# Side-chain replacements in a minibinder against MraZ

The target is MraZ, a transcriptional regulator from Paracoccaceae. The site combines exposed strands with neighbouring loops and helices, mixing nonpolar patches and charged side chains.

Target sequence: MARRFRGESDHKVDAKGRVSIPASFRRVIEACDPEWTEGLPPRLIIVYGGATRNYLEGFTIEAMDEVDEKIARLPRASGRRRAMERLYSAQVIDTVVDETGRIVLPAKLREKIGLTNMAKFVASGDTFEIWEPDAYDASIEAYGDEDFDPNVDPSIYLDGDYD

Starting binder, 93 residues: SYARAAAAGGEDAESDNLEGLTQDQLLELFKRVGKKARDLYHQLFVSDKESPEDIAIAGRFANNSYIRGPIVKRLNPALAAEALAFFKKITAQ

Computed backbone of the complex, before any changes:
């Protein structure tokens, strides 16, 4: 069962904010929606919050259920829990992929990340990201080098003991 | 989660027992729920007009899709095909 997104690609955004998603991303969204069946629009959740984020984050239903479970374990009334609820419960949109493989990004979401006529879809494990393409390229150049050396093969970080 | 989706979409949190419905009753329920989705679908995927309500409209449409899934799963193949064709027809207008 495909539960992880892979790949990146650029897609045209129309004047209303409709944009086709990668076909492989659609299959992951379908597979991770427990109530989905062939012929119905599968559901997803887009997180548009985060004051420092220049991207939207797309969640499958199953991936967001895992986040909700983690949040529920935090102390009620803690600042951390309130911050995560703002990000993952309040500043989200529940939406669908239509029968032609499109999603709609409302104006508020497009304005938040500076989206105009092109969107970059970027896999990030069990979620994906939606970027304005030039902003994505800039974000790669701005990666910090305290915890990550772009001149080293990143596979070394899979060992878990790299410091 | 199922619990999160039910809470988000439930003006009436008590769900009917779908197992008690006949095949014809399930089909009629699907069509009734699907008719409520037509204007939502039109606003999102057909109309070029922006609305300050588009975030809420997307959520209502997603919840409508969540409600229809269990109904379709309980229909026999012929009635499930009829239900899905009906939905495709009303959203294509």
């Amino acid at each position: 069962m495909a539960r992880r997104f892979r790949g990146e690609s650029d897609h045209k955004v129309d004047a209303k904010g409709r944009v086709s998603i990668p076909a492989s991303f659609r299959r992951v969204i379908e597979a991770c929606d427990p109530e989905w069946t062939e012929g119905l629009p599968p559901r997803l959740i887009i997180v548009y919050g985060g004051a420092t984020r220049n991207y939207l984050e797309g969640f499958t239903i199953e991936a967001m259920d895992e986040v909700d479970e983690k949040i529920a374990r935090l102390p009620r009334a803690s600042g951390r829990r309130r911050a995560m609820e703002r990000l993952y419960s309040a500043q989200v949109i529940d939406t669908v992929v239509d029968e032609t493989g499109r999603i709609v990004l409302p104006a508020k979401l497009r304005e938040k990340i500076g989206l105009t006529n092109m969107a970059k879809f970027v896999a990030s494990g069990d979620t994906f990201e939606i970027w304005e393409p030039d902003a994505y390229d800039a974000s790669i150049e701005a990666y910090g080098d305290e915890d990550f050396d772009p001149n080293v093969d990143p596979s070394i970080y899979l060992d878990g003991d790299y410091d | 989660s199922y619990a999160r989706a039910a809470a988000a979409g439930g003006e009436d949190a008590e769900s009917d027992n779908l197992e008690g419905l006949t095949q014809d009753q399930l089909l009629e329920l699907f069509k009734r729920v699907g008719k409520k989705a037509r204007d939502l679908y039109h606003q999102l995927f057909v109309s070029d007009k922006e609305s300050p309500e588009d975030i809420a409209i997307a959520g209502r449409f997603a919840n409508n899709s969540y409600i229809r899934g269990p109904i379709v799963k309980r229909l026999n193949p012929a009635l499930a095909a009829e239900a899905l064709a009906f939905f495709k027809k009303i959203t294509a207008q």

All structures and binding effects here are computed estimates that only experiments could confirm. Each design modifies the current lead, initially the starting binder, and its replacements are carried forward only if it takes the lead. Replaced residues always belong to the binder.

## Q43Y, A62L, Y66M and K88L

Q43 makes a backbone hydrogen bond with target K16, and K88 grazes target E99. In helix 3, A62 rests on target D94 and T95, and Y66 on target E35 and R43. The design is a far poorer predicted binder, with no reliable pose. Leucine may crowd the strand at position 62, but no replacement is isolated.

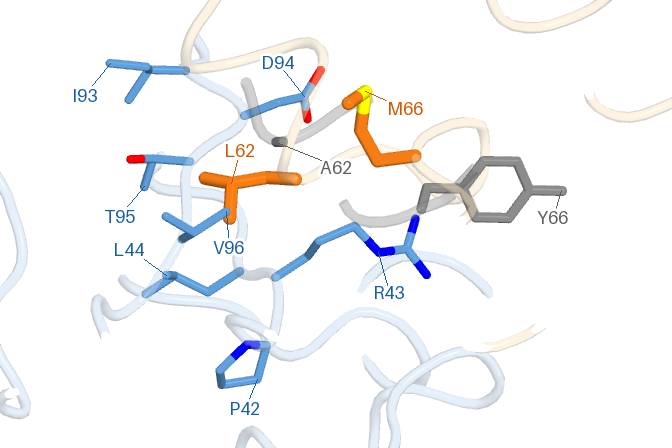
A62L and Y66M overlaid on the earlier pose near target R43, D94 and T95, with old side chains gray, new ones orange and target residues blue. Only one of the repeated predictions is pictured each time, with dashes for its possible hydrogen bonds; only those that persist from model to model count as bonds in the text.

## S1A, S65T, G69E and F87M

S1 and S65 hydrogen-bond with target D65 and P41, respectively. G69 skims target E35 and L40, and F87 lies against target P41. By the score, this combination is far inferior. A1 and M87 lack steady contacts, and T65 packs without the hydrogen bond. E69 gains contacts but approaches target D33, where like charges may repel.

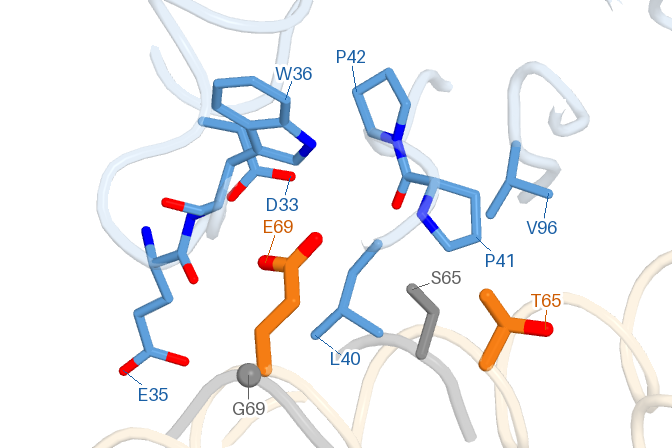
G69E and S65T beside target D33, E35, W36 and P41.

## F45T, V46W, G59K and A62I

In helix 2, F45 packs against target V96, D98 and R102 through V104, while V46 brushes target R18. G59 bonds backbone to backbone with target D94, beside A62. A far poorer predicted binder results, without a dependable pose. Losing the aromatic ring and crowding the strand are both plausible causes.

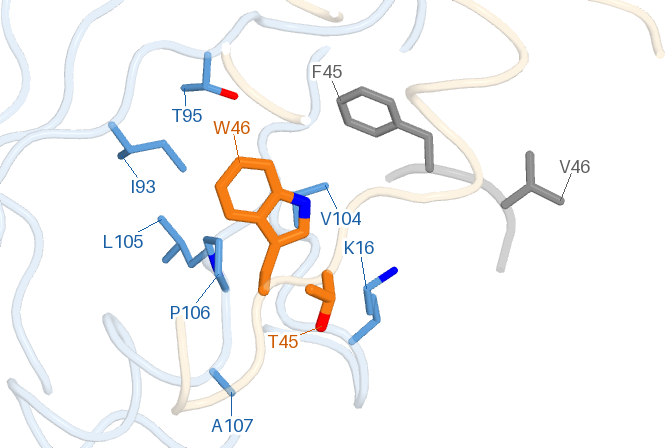
F45T and V46W overlaid on the earlier pose near target K16, V104 and P106.

## R68M

R68, in helix 3, lies against target L40. With methionine, the design is inferior by the score. M68 also reaches target P41, but among other shifts, F45, D54 and I55 lose packing on target V96, P106 and L109, respectively. These distant losses may outweigh the local gain.

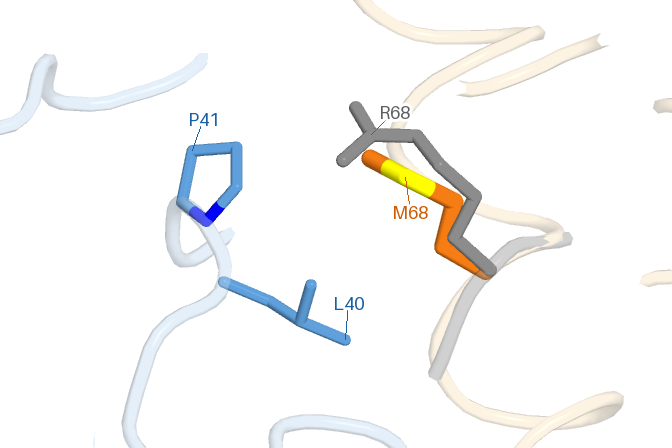
R68M beside target L40 and P41.

## L44M, D48E, S65Y and Y66Q

L44 lightly touches target K16, R18 and V104, and D48 forms a salt bridge with target R18. S65 and Y66 meet target P41 and the E35/R43 pair, respectively. The design proves far inferior by the score and has no trustworthy pose. Tyrosine may be too bulky at position 65, although the other replacements could contribute.

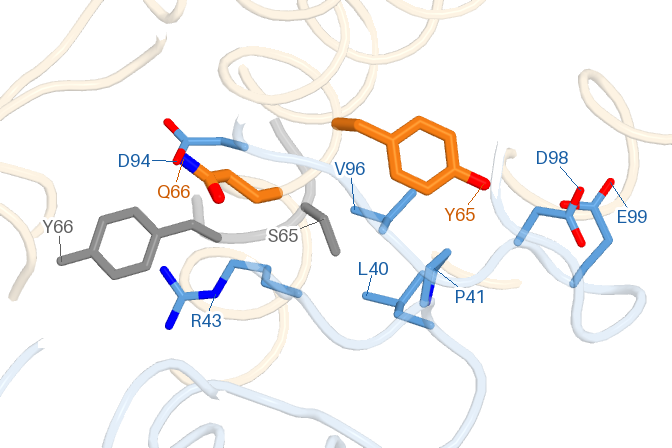
S65Y and Y66Q near target P41, R43 and V96.

## D48S

D48 sits in the loop after helix 2, paired with target R18. Serine yields a far poorer predicted binder. S48 holds no steady contact, suggesting that a short, neutral side chain cannot substitute for the carboxylate.

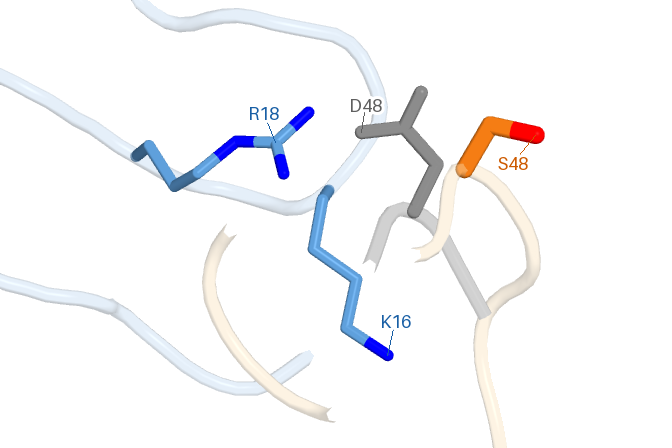
D48S near target K16 and R18.

## K73Y

K73, in helix 3, donates a hydrogen bond to the backbone of target P34. The replacement is far inferior by the score. No reliable pose emerges, so the cause is uncertain, but a rigid ring may be unable to reproduce lysine's flexible reach.

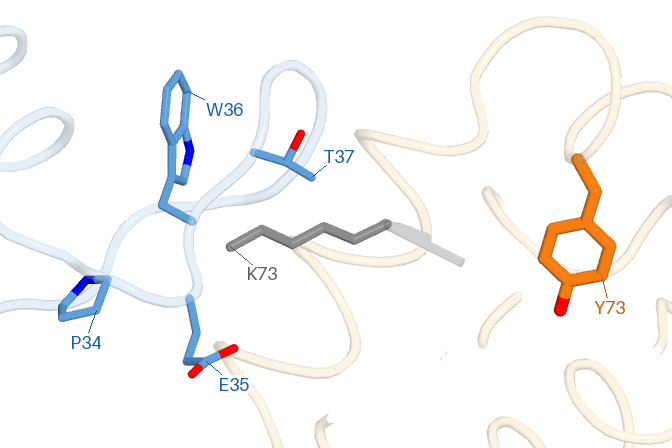
K73Y overlaid on the earlier pose beside target P34 through T37.

## F30R, S47A, I55L and R68S

F30 and R68 flank target L40, and S47 makes backbone hydrogen bonds with target K16 and R18. I55 nestles against target I93, P106, K108 and L109. Together, the replacements give a far poorer predicted binder whose placement is uncertain. Disturbed packing around either leucine-containing patch could be responsible.

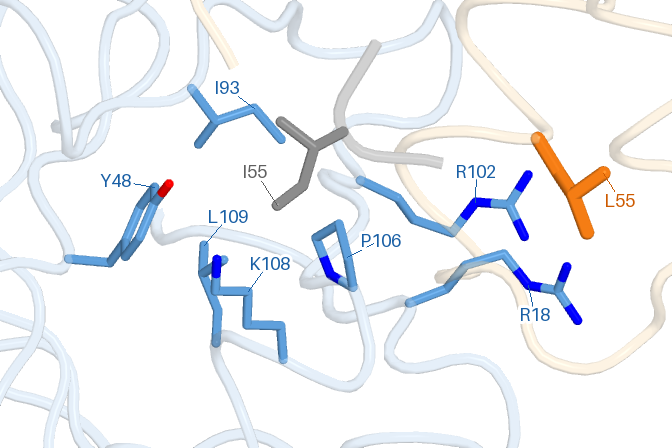
I55L overlaid on the earlier pose among target I93, P106, K108 and L109.

## V46A

V46 makes only glancing contact with target R18. The alanine design is far inferior by the score. The pose shifts, A46 has no steady contact, and F45 moves from target V96 and D98 toward K16 and R18. Valine may therefore help position its aromatic neighbour.

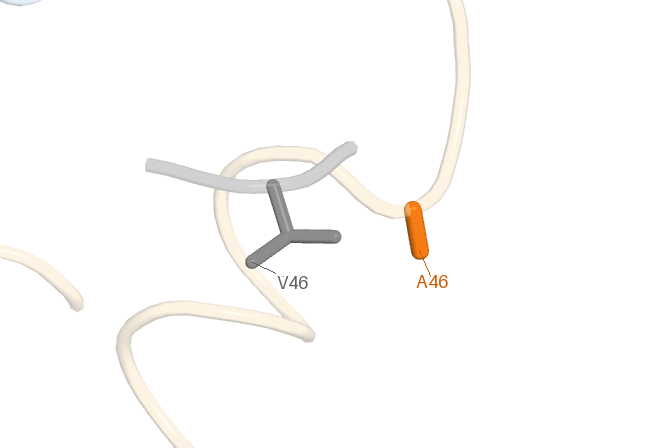
V46A with the old binder overlaid on the new pose, and no target residue near enough to draw.

## P70R

P70, within helix 3, just reaches target E35. Arginine makes a better predicted binder, which becomes the current lead. R70 packs against target E35, and L44 and F45 gain backbone hydrogen bonds with target K16 and R18, though some contacts elsewhere lapse. Removing proline may regularize the helix, while the positive charge may suit the acidic loop even without a salt bridge.

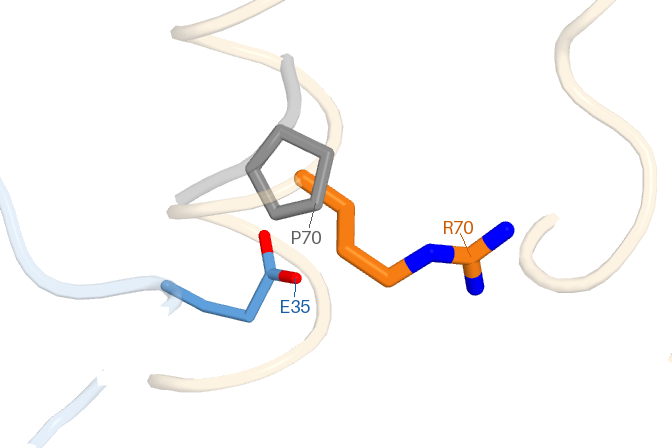
P70R beside target E35.

## Y2I, R4W, Y41W and F45V

In helix 1, Y2 has no steady contact and R4 pairs with target D68. Y41 rests on target D98, and F45 on the patch around target V104. The design is a far poorer predicted binder and docks differently. W4 occupies target R43, D94 and V96, W41 meets target K16, R18 and V104, and V45 touches only target K16. Removing the phenyl ring while adding tryptophans may favor this rearrangement.

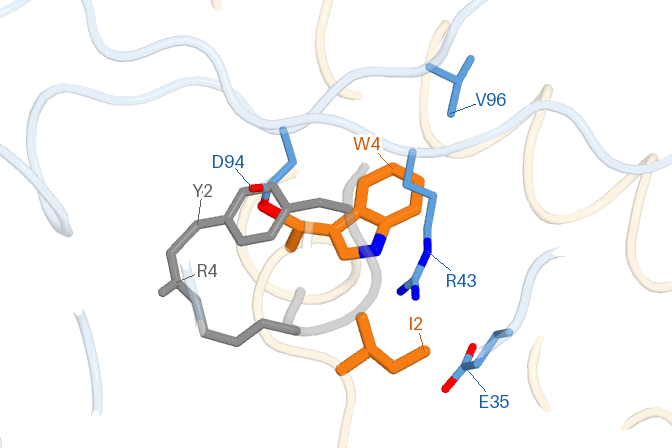
R4W and Y2I near target R43, D94 and V96, with the old binder overlaid on the new pose.

## D48T

D48 still pairs with target R18 in the current lead. Threonine is inferior by the score. T48 only skims target K16 and R18, and L44 and S47 lose their backbone bonds to target K16. As with serine, losing the charge probably loosens the loop.

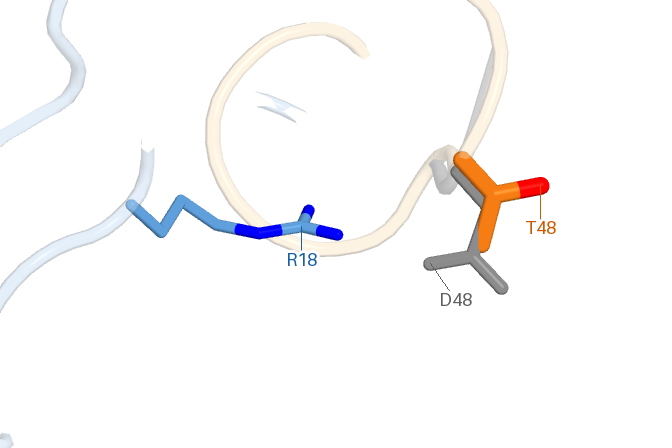
D48T beside target R18.

## A13D, F61L, T91L and A92S

F61, in helix 3, packs on target V96. T91 grazes target E99, while A13 and A92 have no steady contacts. This design is superior by the score and becomes the current lead, carrying all four replacements forward. L61 keeps the valine contact, the other replaced positions remain peripheral, and D54 gains a salt bridge with target K16. That bridge may help, but no single replacement can be credited.

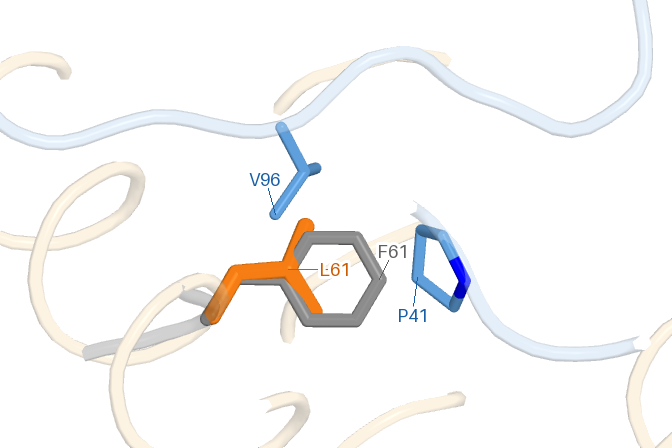
F61L beside target P41 and V96.

## F30Y, L44D, E50R and A62K

F30 contacts target L40, L44 meets target K16 and V104, and A62 lies against target R43, D94 and T95. E50 engages target A107 and forms a salt bridge with target R110. The outcome is a far poorer predicted binder with no credible pose. R50 and K62 could each be repelled by a target arginine, and D44 brings charge to a nonpolar contact.

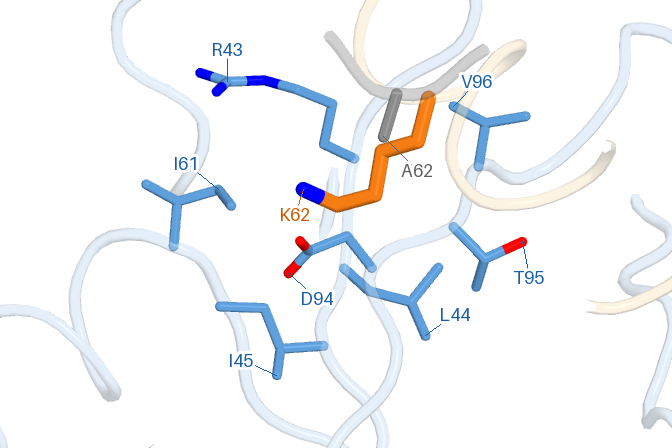
A62K overlaid on the earlier pose near target R43, D94 and T95.

## A58G

A58, in helix 3, rests on target T95. Glycine is about equal by the score, so the lead is unchanged. G58 only brushes target D94 and T95, and D54 loses packing on target P106. The methyl group appears to contribute little.

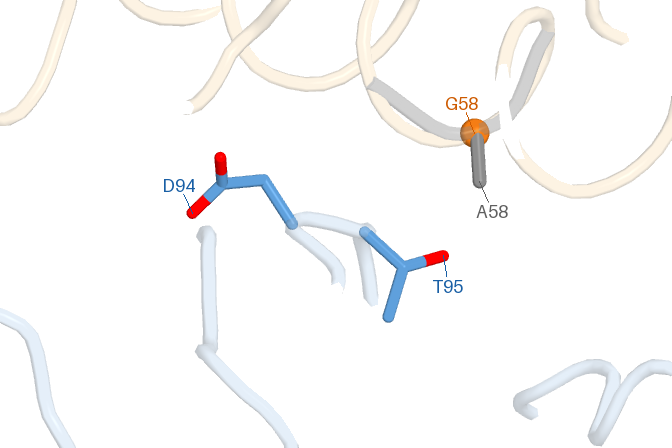
A58G beside target D94 and T95.

## E50L, A58I, L61N and A62I

E50 pairs with target R110, while A58, L61 and A62 line the target strand from D94 to V96. By the score, the design is far inferior, and its pose is unresolved. Leucine cannot keep the salt bridge, and branched isoleucines may push helix 3 off the strand.

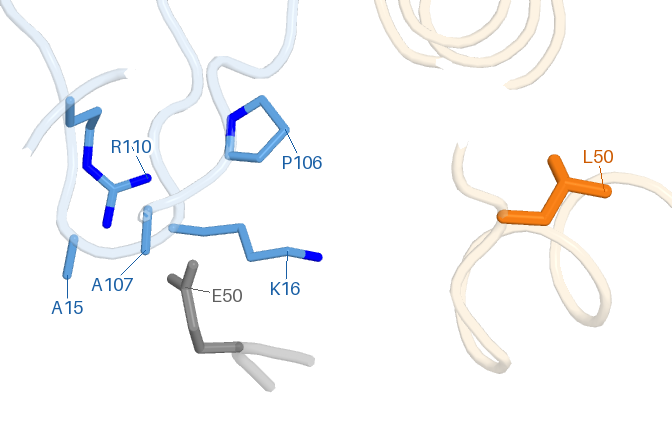
E50L overlaid on the earlier pose near target A107 and R110.

## Y2L, D48E, K49E and L61F

Y2 has no steady contact, D48 pairs with target R18, K49 makes a backbone bond with target K16, and L61 covers target V96. These replacements produce a poorer predicted binder. E48 and E49 preserve their interactions and F61 adds target P41, but L44 loses target K16 and V104, and Y41 its packing on target D98. Those losses may matter, though their source is unclear.

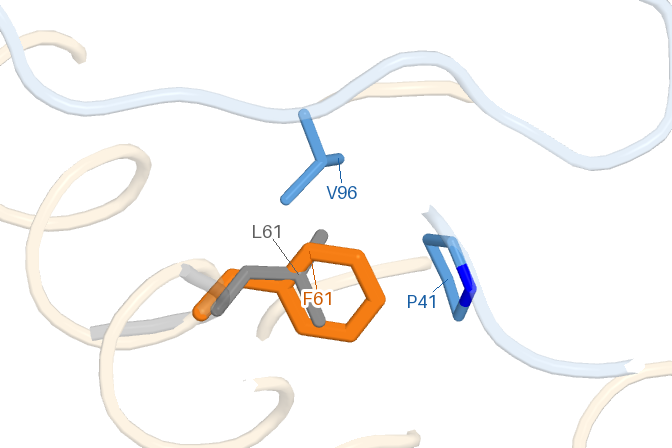
L61F beside target P41 and V96.

## D48E, D54K, S65V and R68I

D48 and D54 form salt bridges with target R18 and K16, respectively. S65 bonds to target P41, and R68 contacts target L40. The design is a comparable predicted binder and does not displace the lead. Both bridges and the serine's hydrogen bond disappear, but V65 packs on target P41, R43 and V96, and I68 retains target L40. Added nonpolar packing may offset the polar losses.

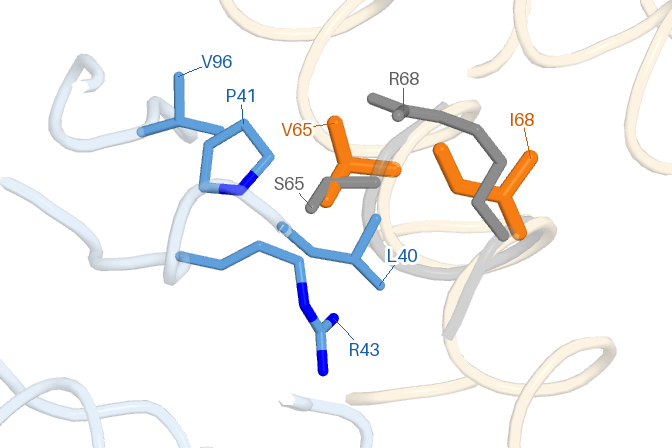
S65V and R68I beside target L40, P41, R43 and V96.

## What the predictions favor

The best design carries A13D, F61L, P70R, T91L and A92S. It is a far better predicted binder than the start, with a confidently modelled interface.

Final sequence: SYARAAAAGGEDDESDNLEGLTQDQLLELFKRVGKKARDLYHQLFVSDKESPEDIAIAGRLANNSYIRGRIVKRLNPALAAEALAFFKKILSQ

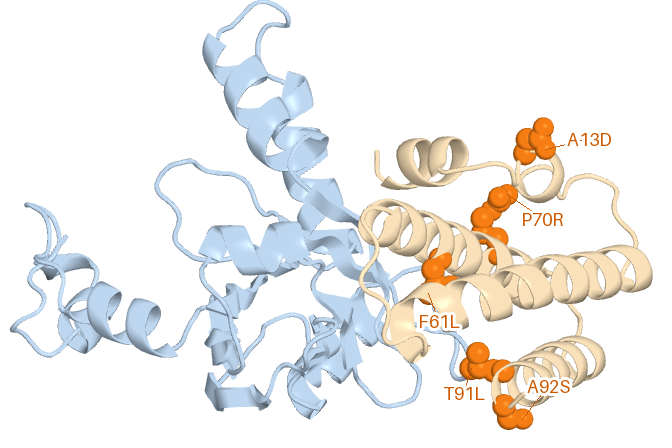
The final complex, with the target pale blue, the binder pale orange and side chains that differ from the start as orange spheres.

The predictions favor a binder whose residues 43 to 49 make backbone bonds with target K16 and R18, with aromatic F45 against the target's V96 and V104 patch and valine beside it at 46. Acidic D48 and E50 complement target R18 and R110. Serine or threonine alone at 48 is unfavorable, although one combination tolerates losing that salt bridge.

Along helix 3, the favored pattern is nonpolar I55 and L61 with small residues at 58, 59 and 62 against the target's I93 to V96 strand. Enlarging those small residues coincides with lost poses, though always alongside other replacements. F30, R68 and L84 surround target L40, while basic R70 and K73 suit the target's acidic loop around E35. The predictions argue against proline at 70, tyrosine at 73, alanine at 46, methionine alone at 68 and, more tentatively, negative charge near target D33.